# Minibinder design against GMP synthase subunit A

## Sequences and site

Target, archaeal GMP synthase [glutamine-hydrolyzing] subunit A: MKILVVDNGSQYAHRIYRTLQDLKAETKLVPNTTPVSELNCDGIVLSGSGVLLSAGAPMGNCKDYLDNFKGPILGICAGHQLIGEHFGGKISPASGNEGSTPEFGLTEITIDKENDLFKGIPAKISAWESHNDEISELPKDLESLAHSESCAVEALKHRKKPIYGIQFHPEVQHTQHGKDIYKNFIGIVKR

Starting minibinder, 65 residues: TVVLDSEDEAFELADRVDEFVFENFGDVVGYYIYEEDGKWIVVLTVKEHQLDDVAEFVEELLAQR

Here is the predicted structure of the unmutated complex.
């Protein structure tokens, strides 16, 4: 079972790779310019980006992966936001949204719904955040799974496809249960 | 930028620096790790106010090798 990490230019992408290695998954970092036909794997993780999605972050072929990759997909931070945008939602700076603020540092996340991605995870966890942008409108094909006091959509899943997104960083060791979340994704890929 | 002999050493260095930055600044260090010509390169991303302390810590780590 092989999971590729699609590198969108995140300073944390190597942490995703390290976490999957520690969980004994066969894994590799690949450029986001990799053709979908060359993704020889069972699942993929879309990293965040050092550039805001609202500022034109170069996400390469990731939209093609969302349409044409046949295995499970997990998007982190900018990858999560891209999923929201791709399926018809809106991305905007959190400072411009009512009731929202940018999130930097440890933030309390409330998991609103049980699902395969958060199986066995406590309803409230402390998680590392580093984002200015957020999903401001969630499309009907996507379901919100978590929130914080300052960000309405901290996690999502597609209602029909095995596509998941997380706004926070489970790959950062200070995120409570971060490894367990990636272990759950590995479980989803194995199905 | 730090040059090391193995992937394990590269990630160990990144882990040590991450602990230092979190303990002293309450922050999470960014990094990139890649192989070039049989050596493993670690590029650490830190904020300007962290730079002198991180550089000194890295120099101390490398001096212990």
């Amino acid at each position: 079972m092989k999971i590729l990490v699609v590198d969108n230019g995140s300073q944390y992408a190597h942490r995703i790779y390290r976490t999957l290695q520690d969980l004994k998954a066969e894994t590799k970092l690949v450029p986001n310019t990799t053709p979908v036909s060359e993704l020889n794997c069972d699942g993929i993780v879309l990293s965040g980006s050092g550039v805001l999605l609202s500022a034109g972050a170069p996400m390469g072929n990731c939209k093609d992966y969302l349409d044409n990759f046949k295995g499970p997909i997990l998007g982190i931070c900018a990858g999560h936001q891209l999923i929201g945008e791709h399926f018809g939602g809106k991305i905007s700076p959190a400072s411009g949204n009512e009731g929202s603020t940018p999130e930097f540092g440890l933030t309390e996340i409330t998991i609103d719904k049980e699902n395969d991605l958060f199986k066995g995870i406590p309803a409230k966890i402390s998680a590392w955040e580093s984002h200015n942008d957020e999903i401001s409108e969630l499309p009907k094909d996507l379901e919100s799974l978590a929130h914080s006091e300052s960000c309405a959509v901290e996690a999502l899943k597609h209602r029909k496809k095995p596509i998941y997104g997380i706004q926070f960083h489970p790959e950062v060791q200070h995120t409570q249960h971060g490894k367990d979340i990636y272990k759950n994704f590995i479980g989803i890929v194995k199905r | 930028t730090v040059v090391l002999d193995s992937e394990d050493e590269a990630f160990e260095l990144a882990d040590r620096v991450d602990e230092f930055v979190f303990e002293n600044f309450g922050d999470v260090v960014g990094y990139y790790i890649y192989e070039e010509d049989g050596k493993w390169i670690v590029v650490l991303t830190v904020k300007e106010h962290q730079l002198d302390d991180v550089a000194e810590f890295v120099e101390e780590l490398l001096a212990q090798r």

The site on the target has a helical part, made of Tyr12, His14, Arg15, Tyr17, Arg18, Gln21 and Asp22. Its strands contribute Leu106 and Trp128, and its loops supply Gly9, Ser10, Gln11, Val172, Gln173 and His174. Every structure and binding outcome here comes from computation, and none has been measured.

Each variant is built on the working design, meaning the best one so far, and is compared with it. The starting design has no reliable modelled placement on the target.

## Helix 1 and the loop after it

The Val29Ile variant is predicted to be affinity-neutral. The swap adds a carbon to a branched side chain in the binder's loop. The model now places the binder on the target, with the backbone of Ile29 hydrogen-bonded to target Arg15, but this does not translate into a better result. The starting sequence remains the working design.

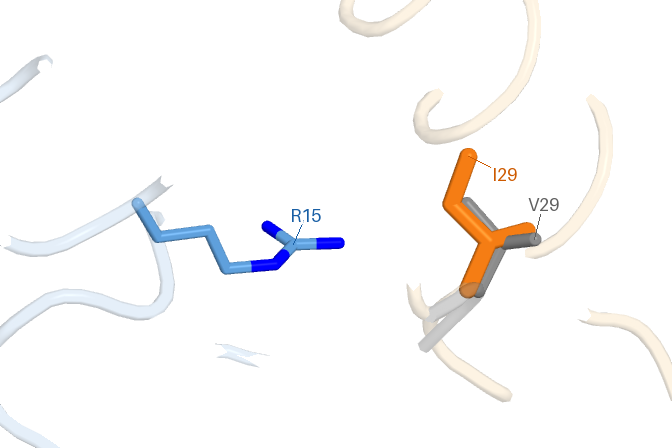
Val29Ile near target Arg15, with the old side chain in gray, the new one in orange and the target in blue. These views use one predicted model apiece and draw its polar contacts as dashes; a bond that most other predictions lack is treated as absent in the text.

Phe22Ile seems to diminish predicted affinity. It replaces a flat aromatic ring in the binder's helix 1 with a smaller, β-branched side chain that is generally less comfortable in a helix. Neither version docks convincingly, so contacts cannot explain the difference. Phe22 stays.

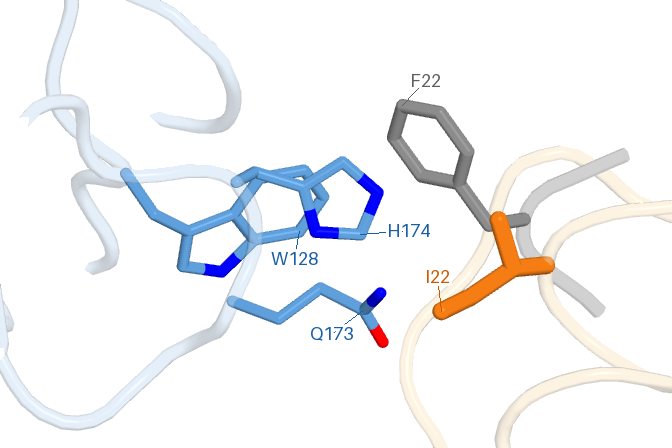
Phe22Ile with target Trp128, Gln173 and His174.

For Val29Pro, the computed consequence for complex formation is a gain. The binder takes up a defined position, with the backbone of Pro29 hydrogen-bonded to target Arg15. Proline has no backbone NH, so its carbonyl must be the acceptor. Isoleucine also makes a backbone bond here without any benefit, which suggests that the advantage lies elsewhere, perhaps in the way the proline ring restricts the loop. Pro29 joins the working design.

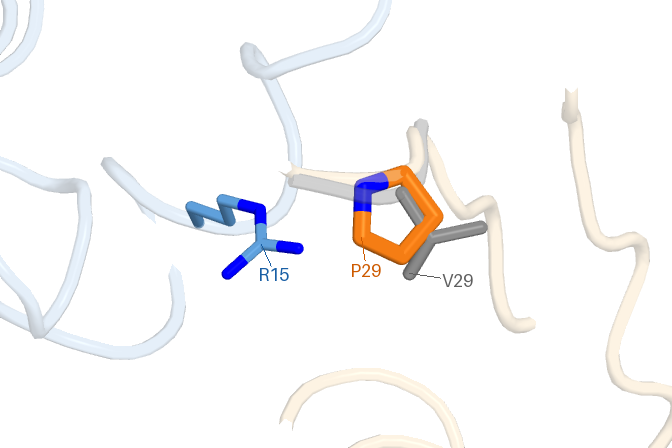
Val29Pro beside target Arg15.

Against the working design, Val28Glu is predicted to give a poorer binder. In the binder's loop, Val28 rests against target Tyr12, Trp128 and Val172, and its backbone hydrogen-bonds to that tyrosine. With glutamate, the model can no longer settle on a complex. A likely reason is that a carboxylate is costly to take out of water and press against such a nonpolar patch. The swap is dropped.

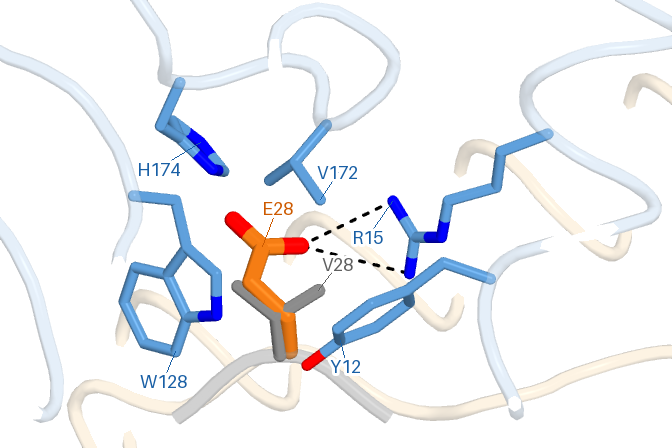
Val28Glu among target Tyr12, Arg15, Trp128, Val172 and His174.

## The helices and the sheet

The Glu48Arg variant is an affinity-neutral change in the prediction. It reverses a charge in the binder's helix 2, where neither side chain keeps up a contact with the target. The position probably lies too far from the site for its charge to matter, and Glu48 is retained.

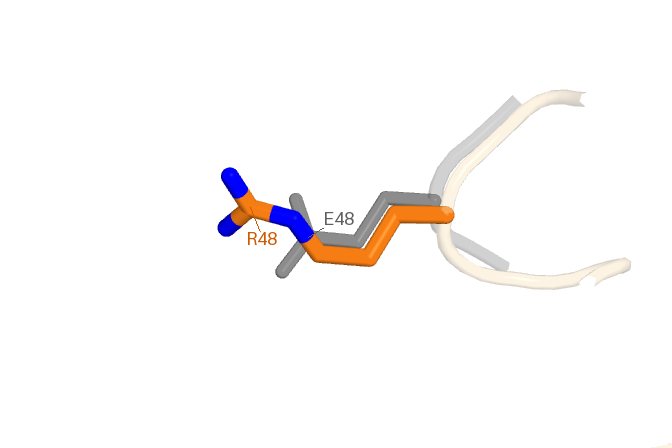
Glu48Arg, with no target residue near enough to be drawn.

Together, Asp15Glu, Val28Ile, Ile33Val and Thr45Val seem to enhance predicted affinity. In binder helix 1, Glu15 keeps the salt bridge that aspartate makes with target Arg18. The longer side chain also lies against target Gln173, though it comes close to the like charge of target Asp22. In the binder's loop, Ile28 covers the same patch as valine, target Tyr12, Trp128 and Val172, without the backbone bond to the tyrosine.

In binder strand 2, position 33 trades packing against target His14 for a backbone hydrogen bond to it. In strand 3, binder Val45 leans on target Gln11, where threonine has no lasting contact.

The changes spread beyond the swapped residues. Binder Glu7 now packs against and hydrogen-bonds to target Tyr17, and binder Asp8 forms a salt bridge with target Arg18. Meanwhile, binder Asp18 loses its hydrogen bond to target Gln173, and binder Tyr31 comes away from target His14. Closer pairing of helix 1 with the target's helix may account for the gain, but no single swap can be credited. All four are carried forward.

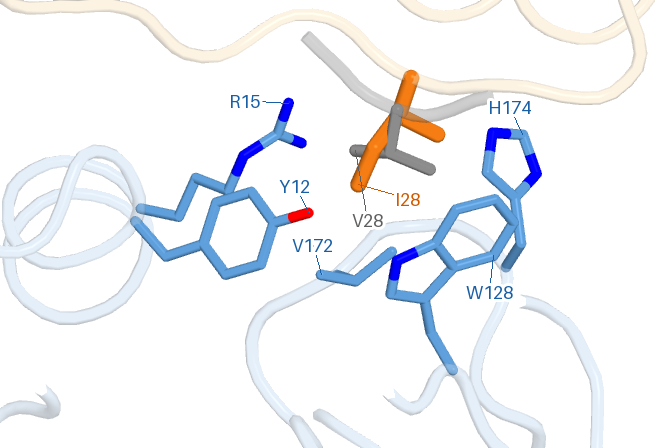
Val28Ile, one of the four swaps, with target Tyr12, Arg15, Trp128, Val172 and His174.

## The edge of the loop and the N terminus

For Gly26Asn, the modelled consequence for binding is no real difference. This binder loop position only grazes target Trp128, with or without a side chain. Asparagine tolerates many of the backbone shapes that glycine adopts, which may be why the loop accepts it. The working design keeps Gly26.

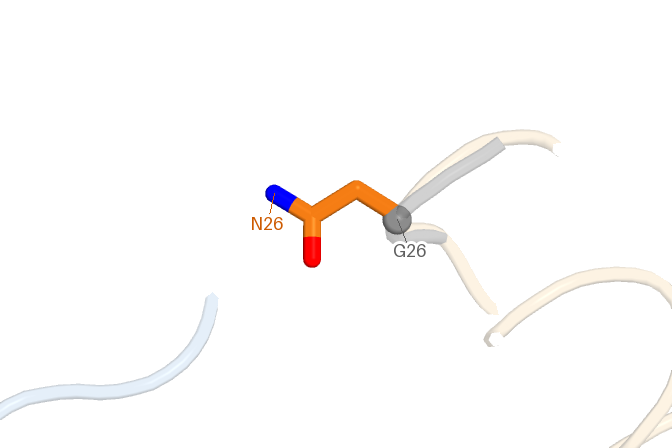
Gly26Asn, shown without target residues because none is close enough.

Relative to the working design, Asp27Trp is predicted to weaken binding. Binder Asp27 makes only glancing contact with target Trp128, whereas the new indole ring packs against it. Binder Ile28 also gains a backbone bond to target Tyr12 and contact with target His174, and binder Tyr31 returns to target His14.

The losses fall on helix 1. Binder Glu15 and Asp18 both come away from target Gln173, and that aspartate loses its hydrogen bond to target His174. The bulky ring may improve the loop's fit at the expense of the helix. Asp27 stays.

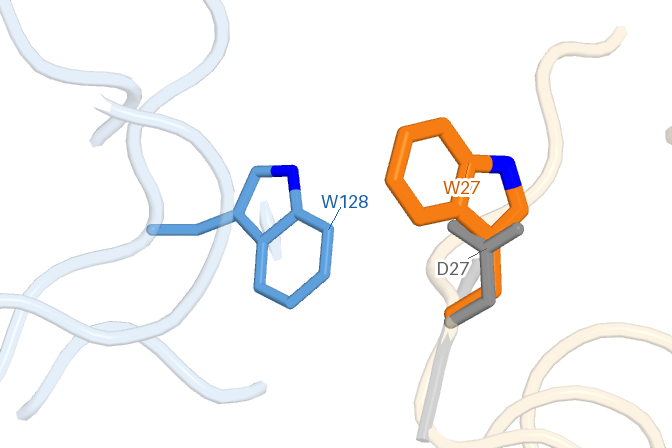
Asp27Trp next to target Trp128.

The Thr1Ser variant is predicted to be strongly affinity-enhancing. The swap removes a methyl group from the binder's first residue, and neither threonine nor serine has a persistent contact with the target. The contacts do not explain this result, so it offers no rule about interface chemistry. Ser1 becomes part of the working design.

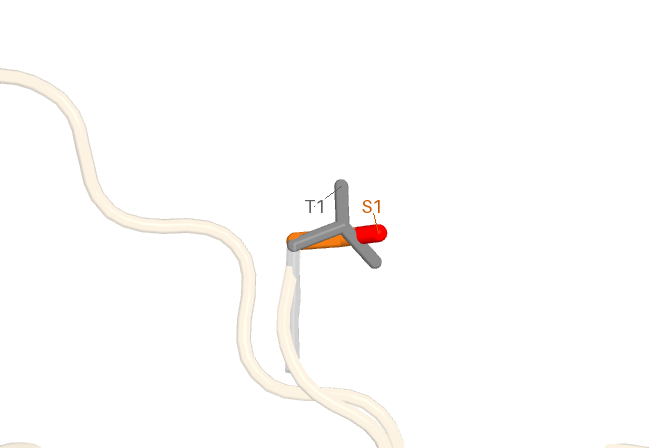
Thr1Ser, with no target residue within drawing range.

## The binding face of helix 1 and the loop

Phe11Ser seems to diminish predicted affinity sharply. In binder helix 1, the Phe11 ring lies against target His14, Tyr17 and Arg18, and serine retains only the contact with the arginine. Binder Glu7 also loses a hydrogen bond to target Gln21, binder Asp8 its salt bridge to target Arg18, and binder Asp18 its packing against target Gln173.

Strand 2 picks up contacts, with binder Tyr31 against target His14 and binder Tyr32 touching target Ser10 and hydrogen-bonding to the backbone of target Gly9. These do not compensate. The ring probably fills the space between the target side chains and steadies the polar pairs around it, which a small hydroxyl group cannot do. Phe11 is kept.

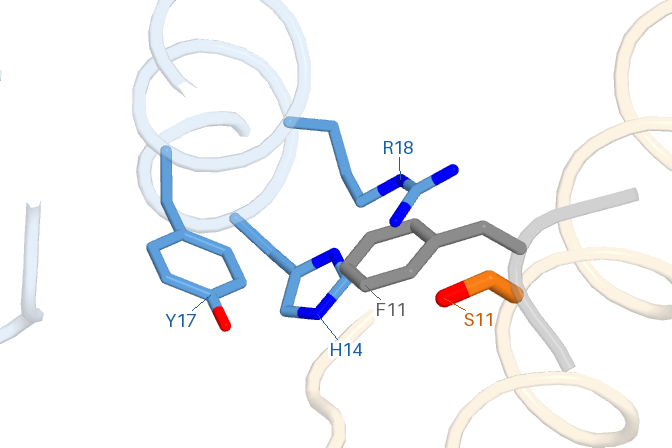
Phe11Ser facing target His14, Tyr17 and Arg18.

For Asp27Trp, now made on the design carrying Ser1, the computed consequence is a large loss. Tryptophan again turns a marginal contact with target Trp128 into real packing, and binder Ile28 again gains contacts with target Tyr12 and His174. Binder Asp18 loses its hold on target Gln173 and His174, and this time binder Phe22 also leaves target Trp128. The disturbance of Asp18 in both backgrounds supports the idea that a large ring here competes with helix 1. The swap is discarded.

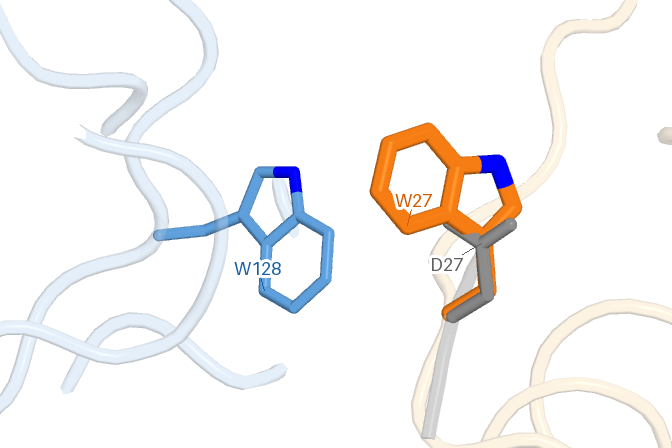
Asp27Trp in the Ser1 background, with target Trp128.

Against the working design, the combination of Asp18Tyr, Glu19Gln, Phe22Leu and Pro29Asp is predicted to give a much poorer binder. Before the swaps, binder Asp18 forms a salt bridge with target Arg15, lies against target Gln173 and hydrogen-bonds to target His174. Binder Glu19 hydrogen-bonds to target Gln173, binder Phe22 sits on target Leu106, Trp128 and His174, and the backbone of binder Pro29 bonds to target Arg15.

The variant yields no dependable complex. It removes two helix charges, an aromatic ring and the loop's proline at once, and any of these changes could contribute. None is adopted.

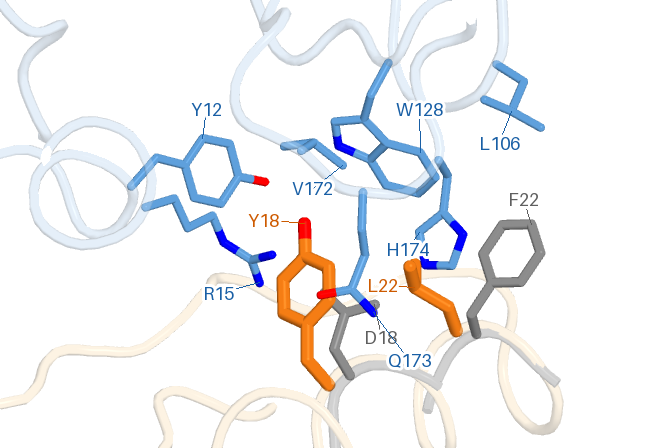
Asp18Tyr and Phe22Leu, laid onto the earlier design's pose, with target Tyr12, Arg15, Leu106, Trp128, Val172, Gln173 and His174.

The Glu7Tyr variant is strongly affinity-reducing in the model. Near the start of binder helix 1, Glu7 packs against target Tyr17 and hydrogen-bonds to both that residue and target Gln21. Tyrosine keeps the packing but not the bonds. Further along, binder Asp18 loses target Gln173 and His174, and binder Phe22 loses target Trp128, while binder Tyr31 and Val33 gain packing against target His14. The carboxylate appears to pin this end of the helix in a way that helps seat the other end. Glu7 stays.

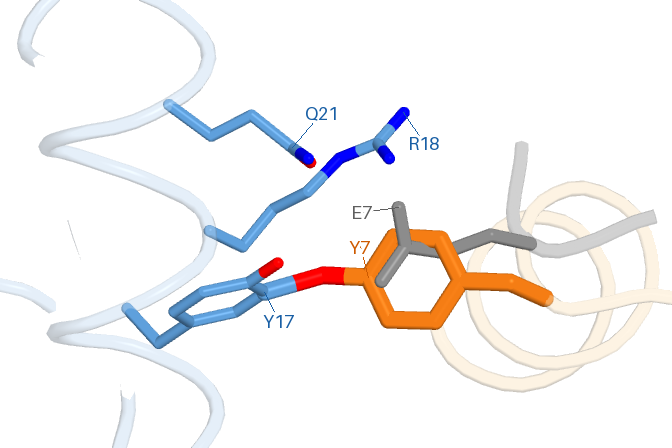
Glu7Tyr with target Tyr17, Arg18 and Gln21.

Ile28Val seems to leave predicted affinity intact. Back in the binder's loop, valine covers target Tyr12, Trp128 and Val172 as isoleucine does, and it recovers the backbone bond to the tyrosine. Binder Val45 loses contact with target Gln11. Either branched hydrophobic residue apparently suits the patch, which hints that Val28Ile is not the main source of the earlier four-swap gain. The working design keeps Ile28.

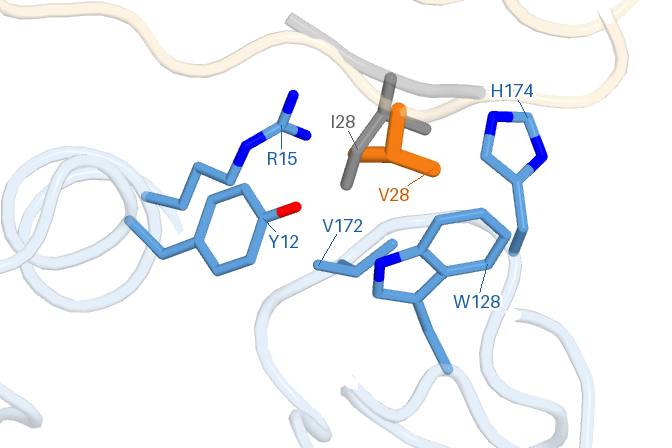
Ile28Val among target Tyr12, Arg15, Trp128, Val172 and His174.

For Asp8Trp, Phe22Glu, Ile28Gln and Val33Asn together, the predicted consequence is a large loss. The model finds no trustworthy placement for this variant. In the working design, binder Asp8 pairs with target Arg18, and the backbone of binder Val33 bonds to target His14. Binder Phe22 and Ile28 cover the largely nonpolar surface around target Trp128.

Tryptophan cannot form the salt bridge, and glutamate and glutamine are poor matches for that surface. The result agrees with Val28Glu, although the swaps cannot be weighed separately. All four are dropped.

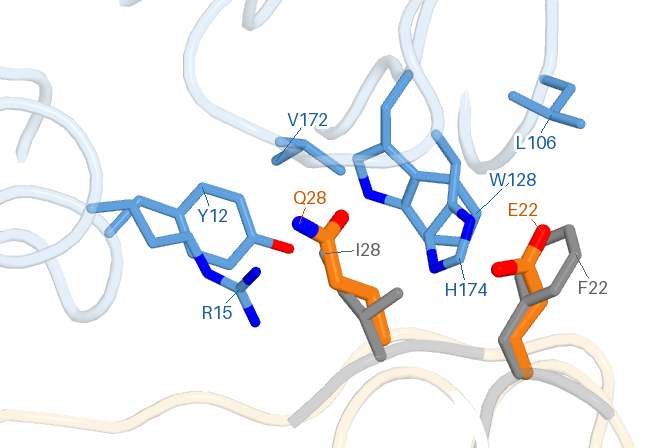
Ile28Gln and Phe22Glu, laid onto the earlier design's pose, with target Tyr12, Arg15, Leu106, Trp128, Val172 and His174.

## The whole complex

The best design overall carries Thr1Ser, Asp15Glu, Val28Ile, Val29Pro, Ile33Val and Thr45Val. It is predicted to bind far better than the starting design, and its interface is modelled with confidence.

Final sequence: SVVLDSEDEAFELAERVDEFVFENFGDIPGYYVYEEDGKWIVVLVVKEHQLDDVAEFVEELLAQR

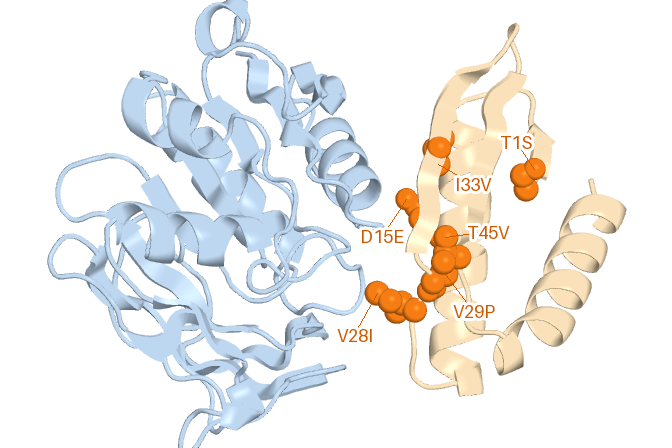
The final complex, with the target in pale blue, the binder in pale orange and the side chains that differ from the start as orange spheres.

## What the target wants

The predictions favor a binder helix that combines acidic and aromatic side chains. Binder Glu7 hydrogen-bonds to target Tyr17 and Gln21, binder Asp8 and Glu15 pair with target Arg18, binder Asp18 engages target Arg15 and His174, and binder Glu19 bonds to target Gln173. Among these acids, Glu7 has the clearest support from a single swap. The aromatic rings belong at binder position 11, against target His14, Tyr17 and Arg18, and at position 22, over target Leu106, Trp128 and His174.

In the binder's loop, the models favor valine or isoleucine at 28 and proline at 29. The sheet completes the interface: binder Tyr31 makes a backbone-to-backbone bond with target Gln11 and lies against target Arg15, while binder Tyr32, Val33 and Val45 meet target Gln11 or His14. Serine is favored at binder position 1 for reasons the contacts do not reveal, and positions 26 and 48 tolerate the swaps tried.

The predictions argue against a charge at binder position 28, loss of the ring at 11 or 22, tyrosine in place of Glu7, and tryptophan at 27. New packing tends not to pay when it comes with the loss of helix 1's contacts to target Gln173 and His174.